The surface that the binder covered on its target, a bacterial DUF4926 domain-containing protein, was a patch of strands and loops where aromatic and aliphatic side chains lay among acidic ones. The binder was a nanobody. All structures and binding outcomes here were predicted by a model, and none was measured in an experiment.

Target sequence: MKFKLYQEVVLLSDILEKNLKKGDIATVIDFHPSKHTADGYSLEVFNALGDTIAVLTLPESGIDELKESEVLSIRVLENI

Starting nanobody: QVQLVESGGGLVQPGRSLRLSCAASGYTISKSKSAWYRQAPGKQRELVASIFVAGHTFYADSVKGRFTISRDNGKNTVYLQMNSLKPEDTAVYYCNVGKGRYWGQGTQVTVSS

In silico complex, binder last:
């Protein structure tokens, strides 16, 4: 598996039905290997205070590792 | 204000069991992940177990198969069932809720013959 359980990853695209956007940080909580399609990962997303705001599953191609060249910043959630 | 009250610690012989409880007030534990940490004298605090909102659990290798984290959202309480206790499990155990935001004061677990 490319990403380890419980590591942080970054979303590569918007997930508007969950009020999530590209660049949001998620924690890997489960792994779903697939023989015929891309592997999948279950993710948990926390707000700035650490409360869970979403749980979702994305294919491996929908997430990436955090990089040394990146700085985290605040995004204000809509519709809350 | 948020308060976490740990209980269930004590002195036990190797091979015995204890169940730790962490009753939270002022914060609804179902809003985020909860965890138990421990700290032995002279060592860094280490993660023992976590439980995520969806029910997924994590365990340190040293306790896997012996310890079980659980929660009762109706009682706003997190538990740690500790079976087959070893002297190496001797530590102060801390409840943590809100993804690291809130910590209990700790409960001592001592395993000795």
């Amino acid at each position: 598996m490319k990403f380890k359980l419980y590591q942080e990853v970054v979303l590569l695209s918007d997930i508007l039905e969950k009020n999530l956007k590209k660049g949001d940080i998620a924690t890997v909580i489960d792994f779903h290997p697939s023989k015929h399609t891309a592997d999948g990962y279950s993710l948990e997303v926390f707000n700035a205070l650490g409360d869970t705001i979403a749980v979702l599953t994305l294919p491996e191609s929908g997430i990436d590792e955090l990089k040394e060249s990146e700085v985290l910043s605040i995004r204000v959630l809509e519709n809350i | 204000q948020v308060q976490l009250v740990e209980s269930g610690g004590g002195l036990v012989q190797p091979g015995r069991s204890l169940r730790l409880s962490c009753a939270a007030s002022g914060y609804t534990i179902s809003k985020s992940k909860s965890a138990w940490y421990r700290q032995a004298p002279g060592k860094q605090r280490e993660l023992v177990a976590s439980i995520f909102v969806a029910g997924h659990t994590f365990y340190a290798d040293s306790v896997k198969g012996r310890f079980t984290i659980s929660r009762d959202n109706g009682k706003n309480t997190v538990y740690l069932q500790m079976n087959s206790l070893k002297p190496e499990d001797t530590a102060v155990y801390y409840c943590n809720v809100g993804k690291g935001r809130y910590w209990g004061q700790g409960t001592q677990v001592t395993v000795s013959s």

Numbering runs sequentially along each chain, without an antibody scheme. The nanobody used all three of its binding loops, the CDRs. From CDR2, Phe52 lay across target Tyr6, Thr27, Ile29, Glu44 and Phe46. CDR1 and CDR3 met the target loop from Leu49 to Thr52, where Asp51 formed a hydrogen bond with binder Tyr27 and salt bridges with binder Lys31 and Arg101. Each mutant was made from, and compared with, the best nanobody so far, called the reference.

Gly98Lys, in CDR3, was predicted to impair binding. The glycine had only grazed target Leu49 and Gly50. The mutant could not be placed reliably on the target, so no new contacts explained the loss, and the starting design remained the reference.

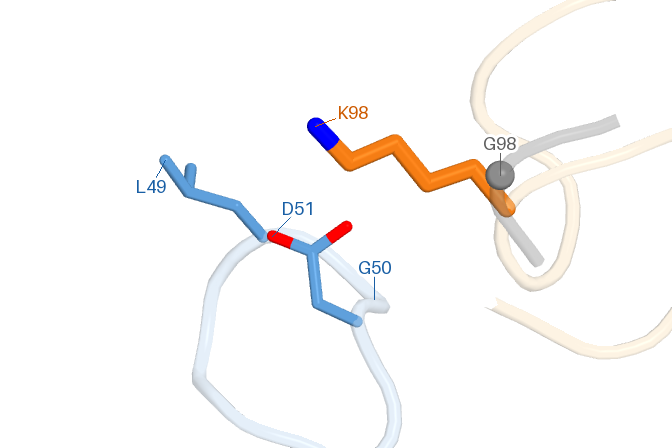
Gly98Lys is shown near target Leu49, Gly50 and Asp51, with the old residue gray, the new one orange and the target's residues blue. Here and below, any dashes link polar atoms that lie close in one sampled model; the description keeps to bonds found in a majority of the models.

With Lys31Leu, Lys99Arg and Arg101Tyr together, computed binding went down sharply. Lys31 and Arg101 had both paired with target Asp51, while Lys99 had rested on target Phe46 and Gly50. No dependable bound structure emerged. Removing two positive charges beside an aspartate was a plausible cause, although the three changes could not be separated.

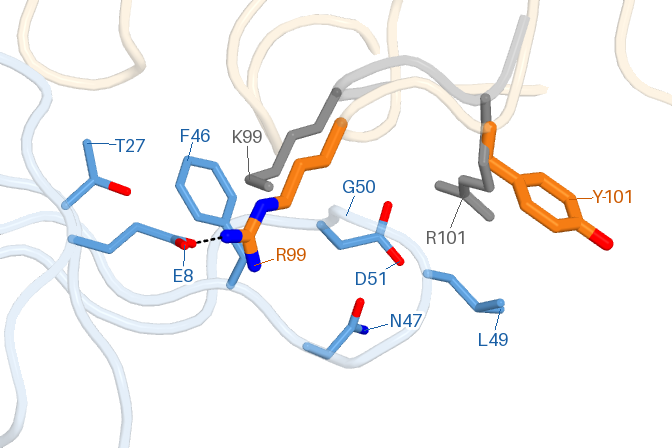
Lys99Arg and Arg101Tyr are shown with target Glu8, Phe46, Leu49 and Asp51.

Lys33Met, in CDR1, was predicted to improve binding. The lysine had touched only target Phe46, whereas methionine reached both Phe46 and Tyr6, and binder Phe58 gained contact with target Leu5. A flexible, uncharged side chain probably suited these two aromatic rings because it could pack without burying a charge. This mutant became the reference.

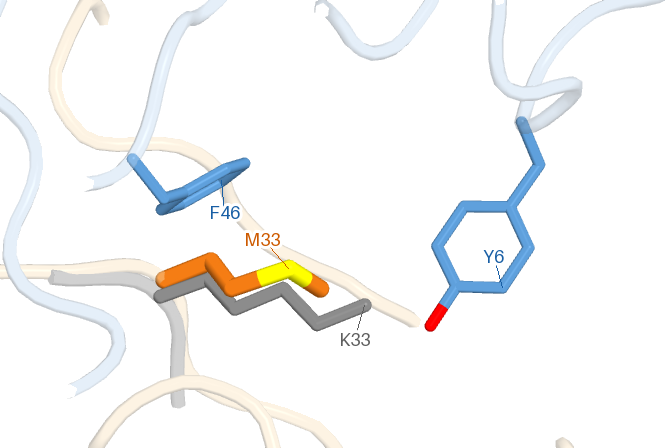
Lys33Met is shown beside target Tyr6 and Phe46.

Predicted affinity was much lower for Met33Ile with His56Tyr. Isoleucine kept target Phe46 but lost Tyr6, perhaps because it is shorter and branched. In CDR2, the new tyrosine kept the histidine's contact with target Ile29 but traded Asp30 for Tyr6. Binder Leu47 and Phe58 lost target Tyr6 and Leu5, respectively, although binder Ala54 gained target Val55. Either change could have unsettled the packing around Tyr6.

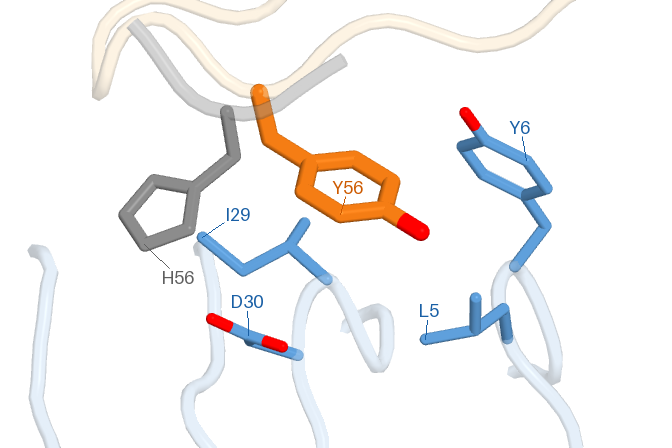
His56Tyr is shown among target Leu5, Tyr6, Ile29 and Asp30.

Lys99Tyr, alone in CDR3, was predicted to be very damaging. Tyrosine still lay against target Phe46 and Gly50 and added a hydrogen bond to Thr27. Elsewhere, binder Ser50 gained contact with target Tyr6, and binder Arg101 lost its salt bridge to Asp51. New contacts thus did not guarantee a better design, and the lysine's charge may have mattered more on this acidic surface.

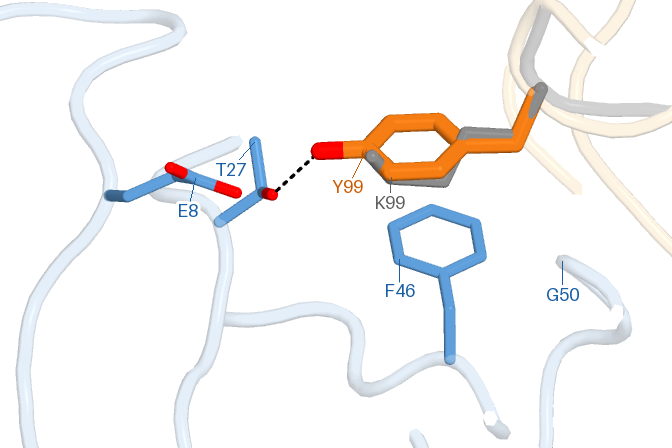
Lys99Tyr is shown with target Glu8, Thr27, Phe46 and Gly50.

The predicted effect of Phe52Tyr with Lys99Gln was strongly negative. Tyr52 kept target Tyr6, Ile29 and Glu44 but lost Thr27 and Phe46, while Gln99 packed as lysine had. Binder Phe58 left target Leu5, and binder Arg101 exchanged its salt bridge for a hydrogen bond to the backbone of target Ala48. The added hydroxyl, the missing charge or both may have been responsible.

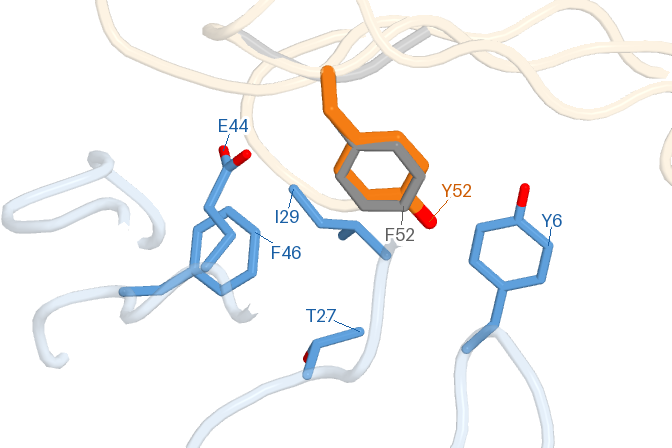
Phe52Tyr is shown against target Tyr6, Thr27, Ile29, Glu44 and Phe46.

Combining Tyr27His, Phe52Tyr and Lys99Arg sent computed binding far down. These changes reached all three CDRs, altering a hydrogen-bond partner of target Asp51 and two residues that had touched target Phe46. The mutant's position on the target was uncertain. Phe52Tyr had now appeared in two poor mutants, though never alone.

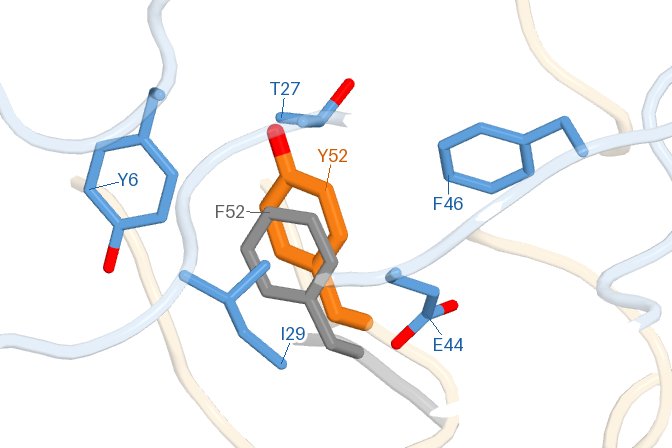
Target Tyr6, Thr27, Ile29, Glu44 and Phe46 are drawn around Phe52Tyr.

Tyr27Phe with Arg101Ile lowered predicted affinity. Without its hydroxyl, residue 27 no longer hydrogen-bonded to target Asp51. Ile101 merely brushed target Ala48, Leu49 and Gly50, where arginine had bonded to the Leu49 backbone and to Asp51. Binder Lys31 also lost Asp51, and binder Lys99 lost Gly50. New hydrogen bonds from binder Lys31 to target Thr52 and from binder Tyr37 to target Tyr6 apparently did not compensate.

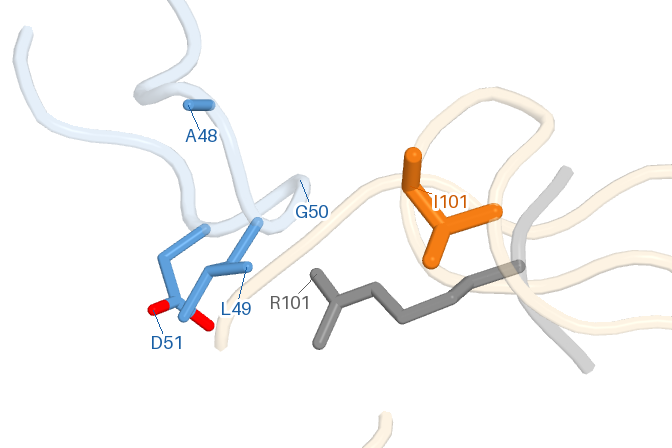
Arg101Ile is shown beside target Ala48, Leu49, Gly50 and Asp51.

Ser50Leu, Lys99Phe and Arg101Thr were together predicted to impair binding severely. Ser50, in CDR2, had only skimmed target Tyr6, whereas the two CDR3 residues had engaged target Phe46 and the Asp51 loop. No trustworthy complex was obtained, so the loss of both CDR3 charges was only a possible explanation.

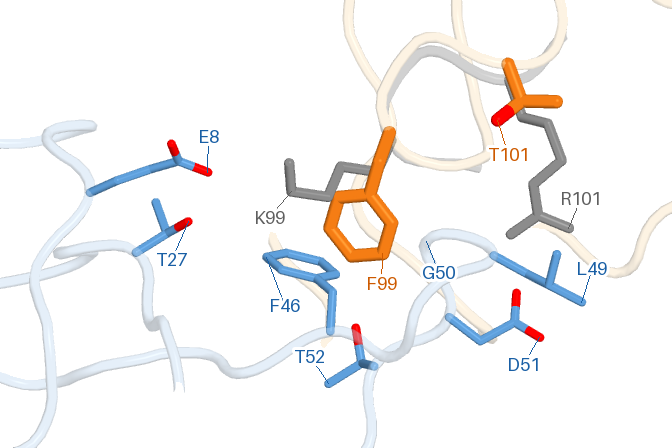
Lys99Phe and Arg101Thr are overlaid on the reference pose near target Glu8, Phe46, Leu49 and Asp51.

For Phe52Asn, Lys99Tyr and Arg101Ile, predicted affinity was again far lower, with no reliable placement. Besides removing the same two charges, this mutant replaced the ring spanning the target's strands with a small polar amide, which was unlikely to cover the same hydrophobic area.

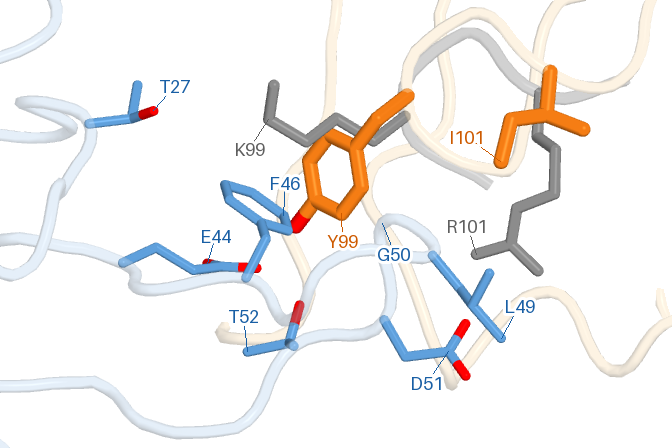
Lys99Tyr and Arg101Ile are superimposed on the reference pose by target Thr27, Phe46, Leu49 and Asp51.

Gly98Arg, Lys99Pro and Arg101Ser, all in CDR3, had a strongly negative predicted effect. The side chains that had met target Phe46, Leu49, Gly50 and Asp51 were gone, and proline may also have constrained the loop. Without a convincing bound structure, no single change could be blamed. The Lys33Met mutant was still the reference.

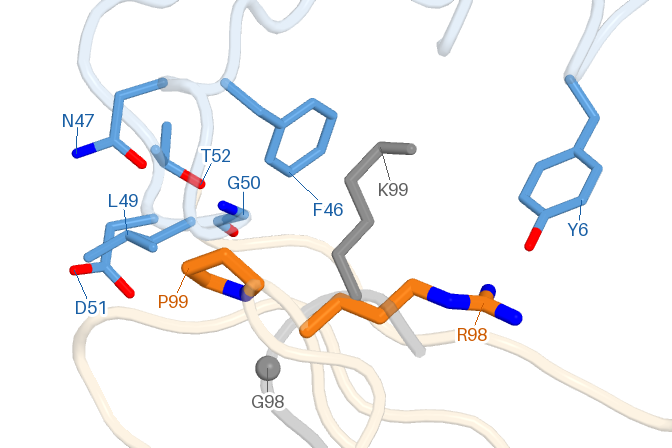
Gly98Arg and Lys99Pro are laid onto the reference pose near target Phe46, Leu49, Gly50 and Asp51.

With Ser50Val and Val53Ala, both in CDR2, computed binding went up greatly. Val50 packed against target Tyr6, which serine had hardly reached. Ala53 gave up packing against target Glu44 but kept its backbone hydrogen bond to that residue and its contact with Thr52. Binder Ala54 gained its own backbone hydrogen bond to Glu44 and touched target Val55. Valine may have covered the ring better, and alanine may have let the loop settle closer, but neither was tested alone. Binder Lys31 and Arg101 lost contacts with Asp51, suggesting that the Arg101 salt bridge was dispensable. Both changes entered the reference.

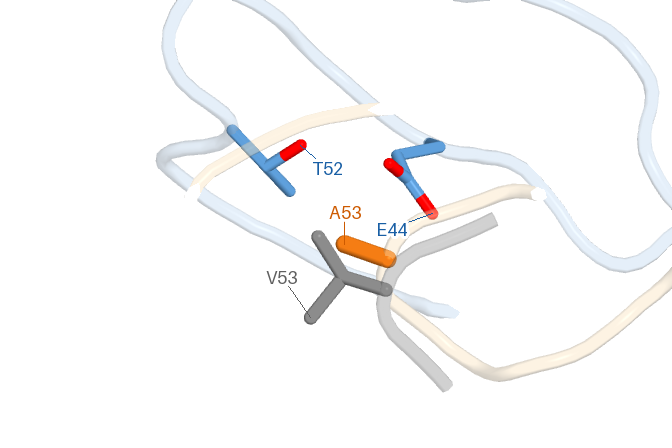
Val53Ala is shown with target Glu44 and Thr52.

Lys31Arg, Gly98Arg and Lys99Arg were jointly predicted to be advantageous. Arg31 kept the backbone hydrogen bond with target Thr52 and added a salt bridge to Asp51. Where glycine had made little contact, Arg98 lay against target Leu49 and Gly50, hydrogen-bonded to the Leu49 backbone and paired with Asp51. Arg99 retained target Phe46 and Gly50 and formed a salt bridge with Glu8. Better charge pairing was the likely benefit. Gly98Arg had earlier been part of a poor mutant, a reminder that a group's result need not apply to each member. All three changes were carried forward.

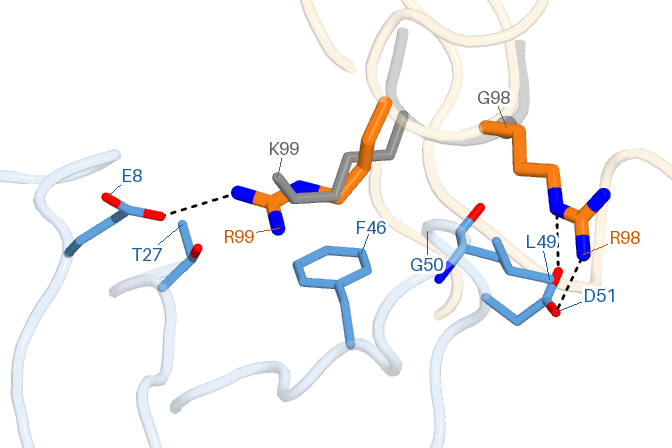
Gly98Arg and Lys99Arg are shown with target Glu8, Phe46, Leu49, Gly50 and Asp51.

Tyr27Gln with Ser32His, in CDR1, was predicted to be highly damaging. Gln27 lost the hydrogen bond to target Asp51 and found no stable partner. His32 bonded to and packed against Asp51, whereas serine had bonded to the backbone of target Gly50. Binder Arg31 lost both Asp51 and Thr52, and binder Arg98 lost Gly50, so the bulkier histidine may have displaced its neighbours.

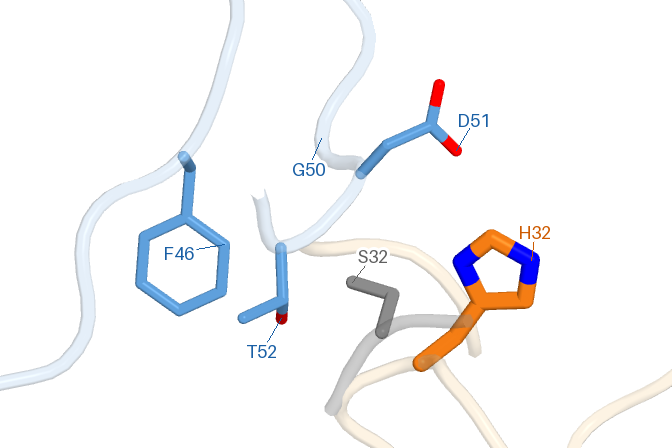
Ser32His is shown near target Phe46, Gly50, Asp51 and Thr52.

Computed binding went down steeply with Ser32Leu, Phe52Leu and Arg98Ser. These removed the hydroxyl beside target Gly50, the ring over the strands and an arginine that had held target Leu49 and Asp51. The bound arrangement was too uncertain to show which loss mattered most.

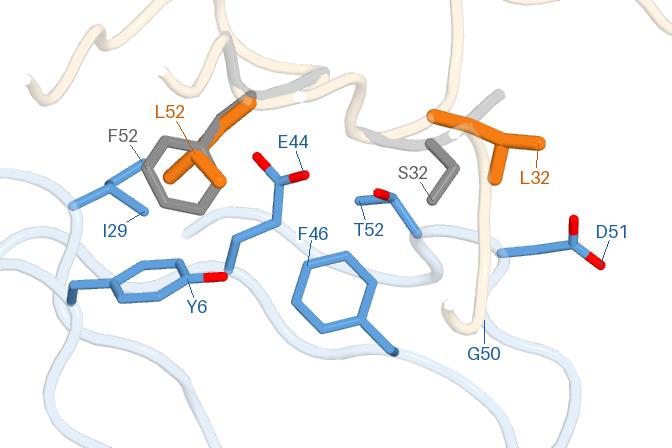
Phe52Leu and Ser32Leu are overlaid on the reference pose by target Tyr6, Ile29, Glu44 and Gly50.

Arg99Lys was predicted to be tolerated, leaving binding about unchanged. Lysine made the same salt bridge to target Glu8 and the same contacts with Phe46 and Gly50. The earlier gain from three arginines therefore probably owed more to position 31, 98 or both. The reference kept Arg99.

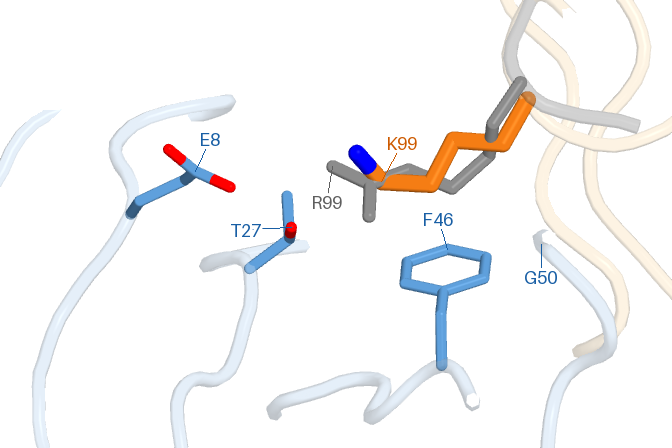
Arg99Lys is shown with target Glu8, Thr27, Phe46 and Gly50.

Arg99Leu gave a lower predicted affinity. Leucine preserved the packing against target Phe46 and Gly50 but could not pair with Glu8, while binder Arg101 gained a hydrogen bond to the backbone of target Ala48. Set beside the lysine result, this suggested that position 99 needed a positive charge as well as a hydrocarbon stem.

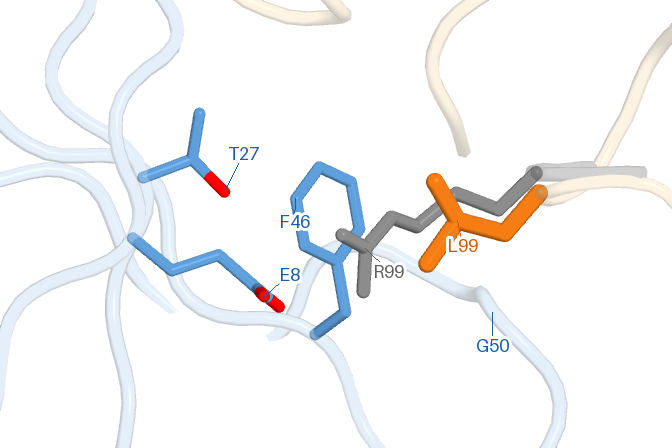
Arg99Leu is shown beside target Glu8, Thr27, Phe46 and Gly50.

The best design overall carried Lys31Arg, Lys33Met, Ser50Val, Val53Ala, Gly98Arg and Lys99Arg. Its predicted binding was far better than that of the starting nanobody, and its interface was modelled with confidence.

Final nanobody: QVQLVESGGGLVQPGRSLRLSCAASGYTISRSMSAWYRQAPGKQRELVAVIFAAGHTFYADSVKGRFTISRDNGKNTVYLQMNSLKPEDTAVYYCNVRRGRYWGQGTQVTVSS

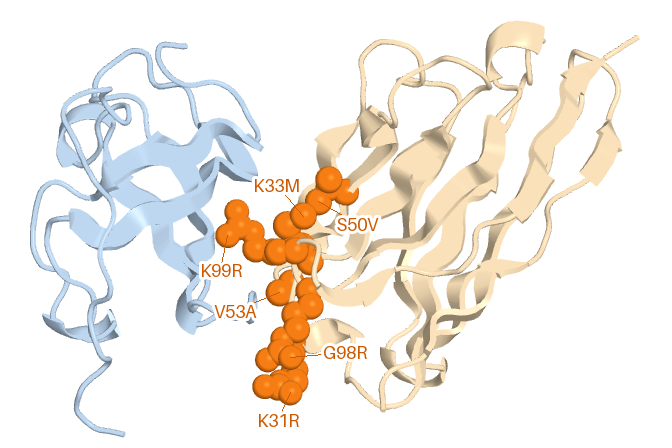
The whole final complex is shown with the target pale blue, the binder pale orange and the side chains that differ from the start as orange spheres.

On the target's hydrophobic patch around Tyr6, Ile29 and Phe46, the predictions favored nonpolar binder side chains: methionine at 33 and phenylalanine at 52, supported by Leu47 and Phe58, with His56 beside target Ile29 and Asp30. Valine at 50 and alanine at 53 were favored as a pair, with the CDR2 backbone hydrogen-bonding to target Glu44. Around the target's Asp51 loop, they favored hydrogen-bond donors and positive charge, supplied by binder Tyr27, Ser32 and arginines at 31, 98 and 101. Binder position 99 was best served by lysine or arginine, able to lie on target Phe46 and reach Glu8.

The clearest thing to avoid was an uncharged residue at 99, and lysine at 98 was also unfavorable in the starting design. Every mutant that replaced binder Tyr27, Ser32, Phe52 or Arg101 had lower predicted affinity, so these were safest left in place, although none was changed on its own.